# A nanobody against a GntR-type helix-turn-helix protein

The target is an HTH gntR-type domain-containing protein from Nonomuraea.

Target sequence: MSGRGTFVGPEDVPRVSRTVRPYERIAADIAQRIRAGELRPDFPIPSETTLMQQYDVAKGTVRRAVALLRGQGWVFTVEKRGSYVSQSEDWPEG

Starting nanobody, numbered sequentially along the chain: QVQLVESGGGLVQAGGSLRLSCAASERTVVIHAMGWFRQAPGKEREFVAAIRMKSGRTDYADSVKGRFTISRDNNKNTISLQMNSLKPEDTAVYYCAAMTYLERDFLEKNFDHWGQGTQVTVSS

Predicted structure:
């Protein structure tokens, strides 16, 4: 695992991105907390405000992380109530 | 991109049966639920039936319970709606819909992909 060189130069040089985006790291961490049993099925995940504080990120980043978790099947939303841990049958395989 | 293709609509006499099918062409996005909504002329689109793709859990509108059966195919991302004991009030355009962001409830707004619809006409 050896990364070499990003482009050097002016601001119009294309960027090479090899990093995991913040919302992806947050989603992965929450998924691991679910797998580990810290966050249990049918219980709410921490509120948006709490997640912002826990991960030191803006609200938009939290919302993107939760959207990713919903797409993967780790959490579901309830209209006007928030986001909850899914039953294990809905979790991603693997 | 999820693409939904309905088939099986048509004209049938009251008391008859039809079977609708819907296939989703998708390779990269998880489809958590699929279902059917319908819209009769001059009315709002309404829920008919839906199924959780992994668990198989179903739900039905009261007006179709006991007459319609939703099922999923082992080939993934395909559902069918068996419609028995059809009535003239079942006449509508039937839309297939898919949910790619997991939600508890089968509300219309929770389905983010829609087919073009297939006409079902029940003559008296």
């Amino acid at each position: 695992m050896s990364g070499r060189g990003t482009f050097v130069g002016p601001e119009d040089v294309p960027r090479v991105s090899r990093t995991v985006r913040p919302y992806e790291r947050i989603a992965a961490d929450i998924a691991q907390r679910i797998r580990a049993g810290e966050l249990r099925p049918d219980f709410p995940i921490p509120s948006e405000t709490t997640l912002m504080q826990q991960y030191d990120v803006a609200k938009g980043t939290v919302r993107r992380a939760v959207a990713l978790l919903r797409g993967q099947g780790w959490v579901f939303t309830v209209e006007k109530r928030g986001s909850y841990v899914s039953q294990s049958e809905d979790w991603p395989e693997g | 991109q999820v693409q939904l293709v309905e088939s099986g609509g048509g004209l049938v006499q009251a008391g008859g049966s039809l079977r609708l099918s819907c296939a989703a062409s998708e390779r990269t996005v998880v489809i958590h639920a699929m279902g059917w909504f319908r819209q009769a002329p001059g009315k709002e689109r309404e829920f008919v039936a839906a199924i959780r793709m992994k668990s198989g859990r179903t739900d039905y509108a009261d007006s179709v319970k006991g007459r319609f059966t939703i099922s999923r195919d082992n080939n993934k991302n395909t559902i069918s709606l068996q419609m028995n004991s059809l009535k003239p009030e079942d006449t509508a355009v039937y839309y297939c819909a898919a949910m790619t962001y997991l939600e508890r409830d089968f509300l219309e707004k929770n389905f983010d992909h829609w087919g073009q619809g297939t006409q079902v006409t029940v003559s008296s």

All structures and binding changes described here are computed predictions, not experimental observations.

## CDR3 at the target's strand

The first step models L102->I/E103->R, which appears to impair binding severely. In the parent, the best design so far, binder L102 lies against target G73, V75 and F76, and its backbone hydrogen-bonds to target R70 and T77. Binder E103 forms a salt bridge with R70 and a hydrogen bond with T77. The variant cannot be placed reliably on the target. Isoleucine branches close to the backbone, and arginine brings a positive charge toward R70, so either edit could be responsible. Neither is kept.

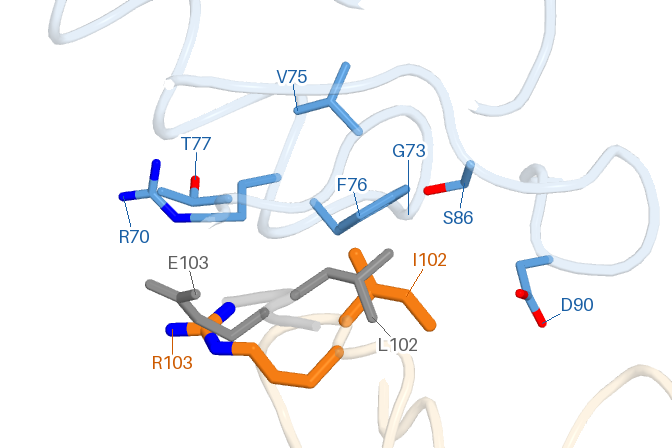
L102->I/E103->R near target R70, F76 and T77, with old side chains in gray, new ones in orange and target residues in blue. Each close-up shows one of several predicted models, with close polar atoms joined by dashes; the description keeps to bonds found in a majority of the models.

With L102->A, the binder is predicted to hold the target far less firmly. Alanine can make the same backbone hydrogen bonds as leucine, but it offers only a methyl group to target G73, V75 and F76, and no dependable complex emerges. The leucine side chain probably helps seat the loop so that those bonds can form. L102 stays.

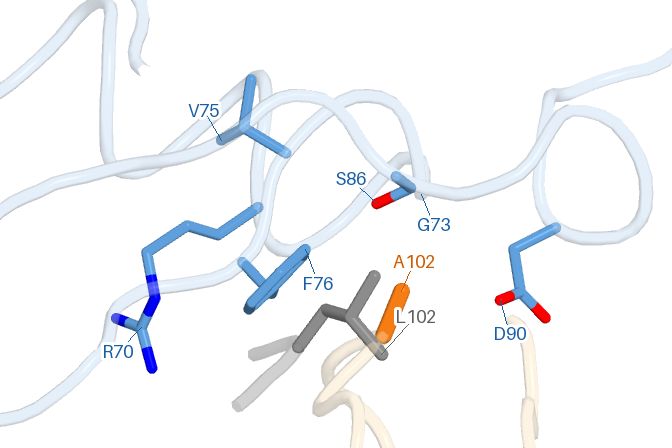
L102->A beside target R70, G73, V75 and F76.

## Around target D90 and E79

Once S55->R is in the sequence, predicted affinity is higher. Binder S55, in CDR2, has no lasting contact with the target. Arginine is long enough to reach target D90, lying against it and forming a salt bridge, and the binder's nearby R52 now pairs with D90 too. Positive charge directed at this acidic loop residue is the likely benefit. The variant becomes the parent.

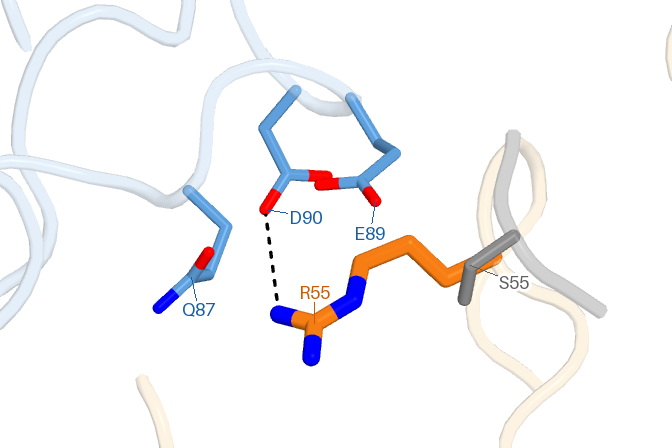
S55->R with target Q87, E89 and D90.

The next step is K54->T/L102->F, and the computed verdict is strongly detrimental. In the parent, binder K54 rests against target D90 and hydrogen-bonds to the backbone of target W91, while binder L102 touches G73, F76 and D90. The variant has no well-defined binding position. Threonine lacks the reach and charge of lysine, and phenylalanine is larger and more rigid than leucine, but this step cannot separate their effects. Both edits are dropped.

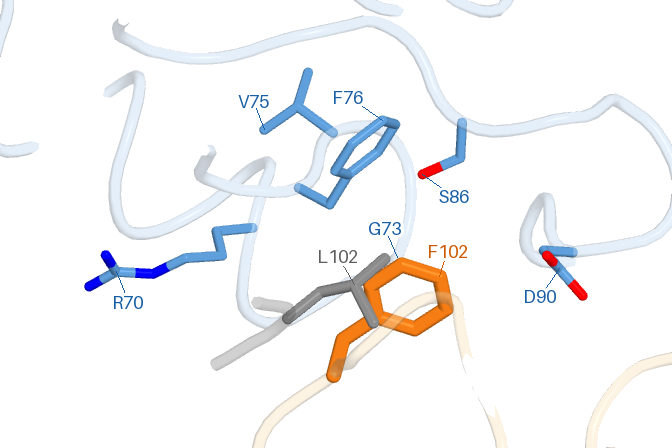
The L102->F edit among target R70, G73, V75, F76 and D90.

Versus the parent, K109->H is predicted to bind better. Binder K109, in CDR3, lies along target E79 and forms a salt bridge with it, and histidine replaces that arrangement with a hydrogen bond. The contacts alone do not explain the gain. One possibility is that a flexible lysine pays more in lost motion and lost hydration than its ion pair returns. H109 is carried forward.

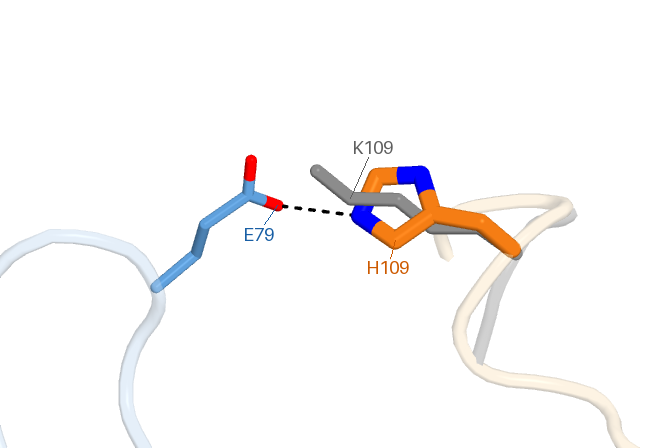
K109->H next to target E79.

## CDR3 around target R70 and T77

Under E103->W, the modelled interface becomes much weaker. Tryptophan spreads over target R70, T77 and E79, and binder H109 also comes to lie against E79. However, the glutamate's salt bridge with R70 is gone, binder Y101 loses its backbone hydrogen bond to R70, and binder R55 no longer touches target Q87. The large ring seems to gain surface by disturbing the fit of other residues. The parent is unchanged.

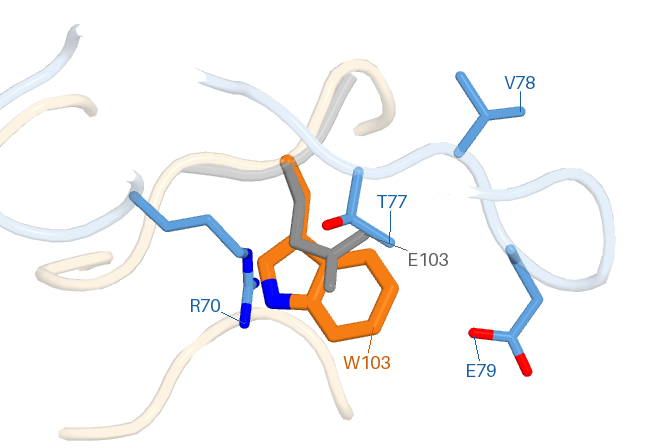
E103->W with target R70, T77, V78 and E79.

The following step models Y101->N, which appears to impair binding greatly. The binder's tyrosine covers A67, R70 and G71 on a target helix, and its backbone hydrogen-bonds to R70. With asparagine, the position of the binder becomes uncertain. Small helix residues such as alanine and glycine leave a shallow surface suited to an aromatic ring, which a short polar side chain probably cannot cover. Y101 is retained.

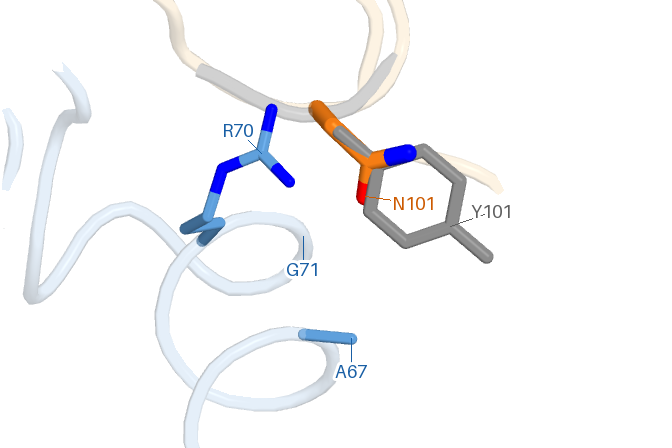
Y101->N, with the variant laid onto the parent's pose, beside target A67, R70 and G71.

With E103->I, the binder is expected to hold the target much less firmly. The parent's glutamate pairs with target R70 and rests against T77, whereas the isoleucine variant yields no trustworthy complex. A branched hydrocarbon side chain may be a poor match for these polar neighbors, and may also strain the loop. The edit is discarded.

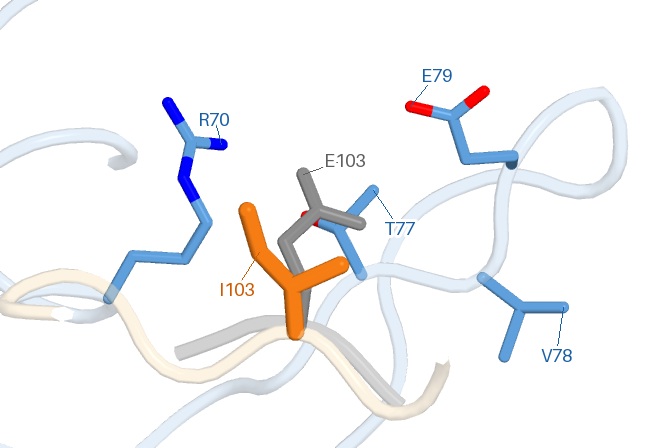
E103->I near target R70, T77, V78 and E79.

Once E103->N/R104->H is in the sequence, computed affinity is higher. Binder N103 still lies against target T77, although the salt bridge with R70 is lost. Binder H104 preserves the arginine's contacts with target F76 and V78 and its backbone hydrogen bond with T77, and it no longer holds a full positive charge near target R81.

Further along the loop, binder L107 now touches target E79, and binder D105 gains a hydrogen bond to the E79 backbone, despite the like charges of the two acids. Relief of the repulsion from R81 and a better-seated loop are plausible causes, but neither edit can be credited alone. The salt bridge at 103 is evidently dispensable in this combination. Both edits enter the parent.

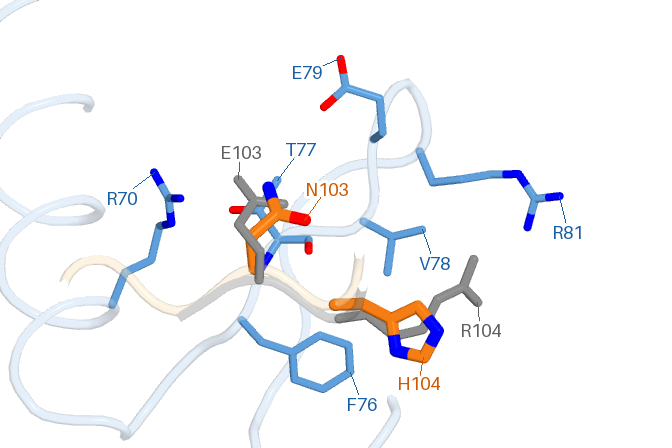
E103->N/R104->H with target R70, F76, T77, V78, E79 and R81.

For Y101->E, the computed verdict is strongly detrimental. Glutamate forms a salt bridge with target R70, but the tyrosine's contact surface on A67 and R70 disappears, as do the backbone hydrogen bonds from binder positions 101 and 102 to the R70 side chain. Together with the asparagine result, this suggests that the site needs the ring's broad surface, and that a complementary charge is no substitute. Y101 stays.

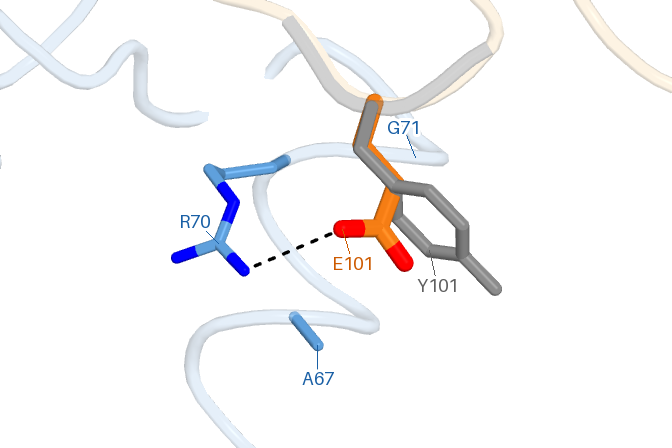
Y101->E beside target A67, R70 and G71.

## The flank at target E79

Versus the parent, L107->Y is predicted to bind about equally well. Tyrosine lies against target E79 just as the binder's leucine does, and its ring and hydroxyl add no new interaction. The position seems to tolerate either side chain, so the parent keeps leucine.

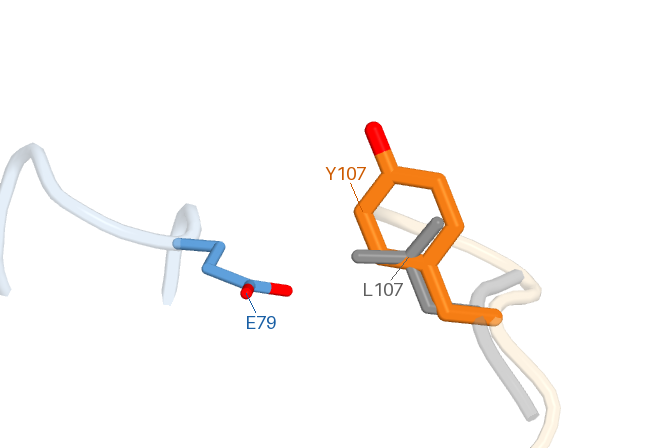
L107->Y next to target E79.

Under N103->W/L107->Y, the modelled interface becomes weaker. Where the binder's asparagine touches only target T77, tryptophan again extends over R70, T77 and E79, and binder H109 settles against E79. Binder Y107 now only grazes E79. The hydrogen bonds from the binder Y101 backbone to R70 and from binder D105 to the E79 backbone are both lost, although D105 also escapes the charge of E79. Because L107->Y alone makes little difference, the tryptophan is the likelier cause, with its bulk apparently displacing neighboring contacts. Neither edit is kept.

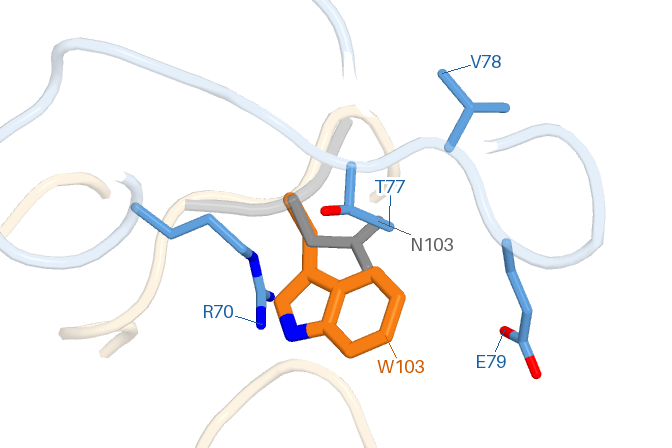
The N103->W edit with target R70, T77, V78 and E79.

## Contacts across the three loops

The next step models L102->F by itself, and it appears to impair binding severely. The parent's leucine sits against target F76, with its backbone bonded to R70 and T77. With phenylalanine, no reliable binding position is found. This edit could therefore account for the earlier loss with K54->T/L102->F, which leaves the importance of K54 unsettled. Since both a smaller and a larger side chain fare badly, the site seems closely fitted to leucine, which remains.

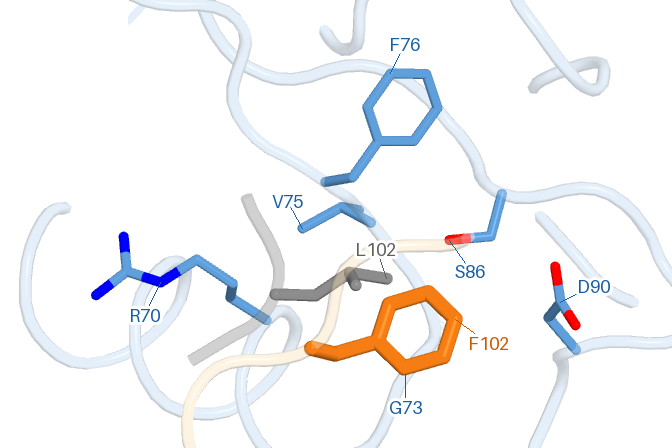
L102->F among target R70, G73, V75 and F76.

With H32->W, the binder is predicted to hold the target far less firmly. Binder H32, in CDR1, hydrogen-bonds to the backbone of target R70 and G71 near the end of their helix. The tryptophan variant gives no convincing complex. Its larger ring probably cannot present a hydrogen-bond donor in the same place without crowding the target. H32 is retained.

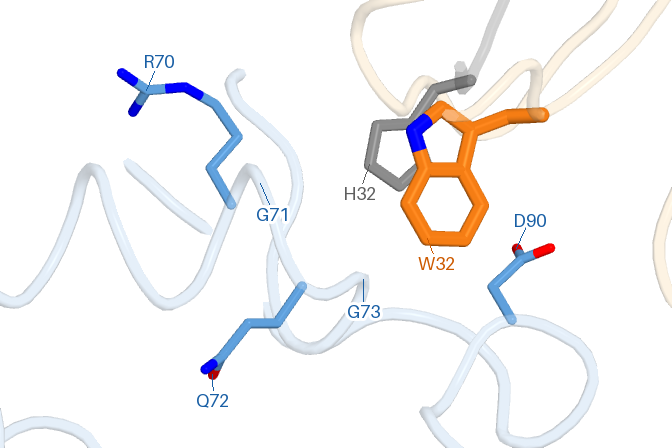
H32->W beside target R70, G71, Q72 and G73.

Once D105->H is in the sequence, expected affinity is much lower. Histidine removes the like-charge pairing with target E79 and lies against that residue, but the aspartate's hydrogen bond to the E79 backbone is lost. That bond, or the aspartate's influence on the shape of CDR3, seems to be worth more than the repulsion costs. D105 stays.

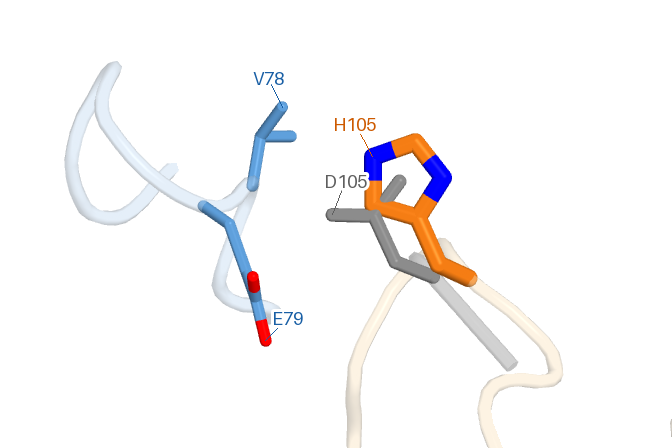
D105->H near target V78 and E79.

For R52->M, the computed verdict is that the edit is largely inconsequential. Binder R52 forms a salt bridge with target D90, and methionine makes no persistent contact. Binder R55 also pairs with D90, which may make the charge at 52 redundant. With no gain from the edit, the parent keeps R52.

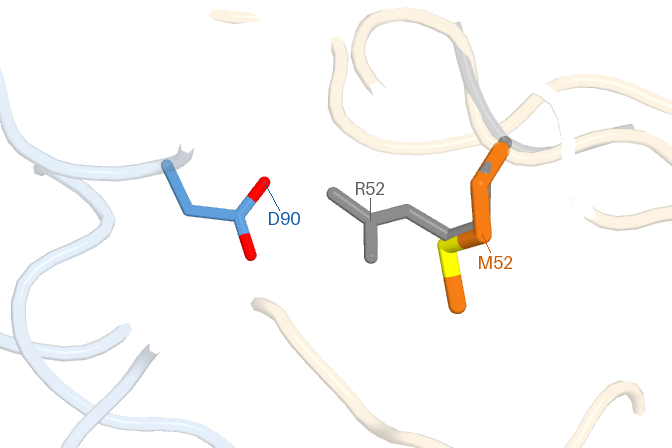
R52->M near target D90.

## The interface as a whole

The best design overall carries S55->R/E103->N/R104->H/K109->H. It is predicted to bind far better than the starting nanobody, and its interface is modelled with confidence.

Final sequence: QVQLVESGGGLVQAGGSLRLSCAASERTVVIHAMGWFRQAPGKEREFVAAIRMKRGRTDYADSVKGRFTISRDNNKNTISLQMNSLKPEDTAVYYCAAMTYLNHDFLEHNFDHWGQGTQVTVSS

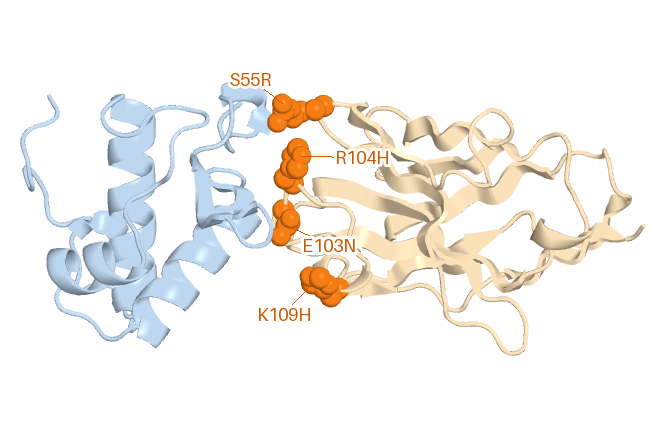
The whole final complex, with the target in pale blue, the binder in pale orange and the side chains that differ from the start as orange spheres.

The predictions favor a binder whose CDR3 backbone hydrogen-bonds to target R70 and T77, supported by closely fitting side chains. They favor the tyrosine ring at binder 101 over target A67 and R70, leucine at 102 against F76, and a compact histidine at 32 to reach the backbone of R70 and G71. Binder 103 seems to need a modest polar side chain, and the preferred pairing is N103 with H104, which covers target F76 and V78 without setting an arginine near R81.

At the acidic edges, the predictions favor arginine at binder 55 for target D90, and aspartate at 105 and histidine at 109 for hydrogen bonds to target E79. Binder 52 tolerates methionine and 107 tolerates tyrosine. The predictions argue against shrinking or enlarging L102, putting tryptophan at 32 or 103 or isoleucine at 103, and exchanging Y101 for a smaller polar residue. They also argue against giving up a hydrogen bond that involves the backbone in order to gain a salt bridge or remove a like charge.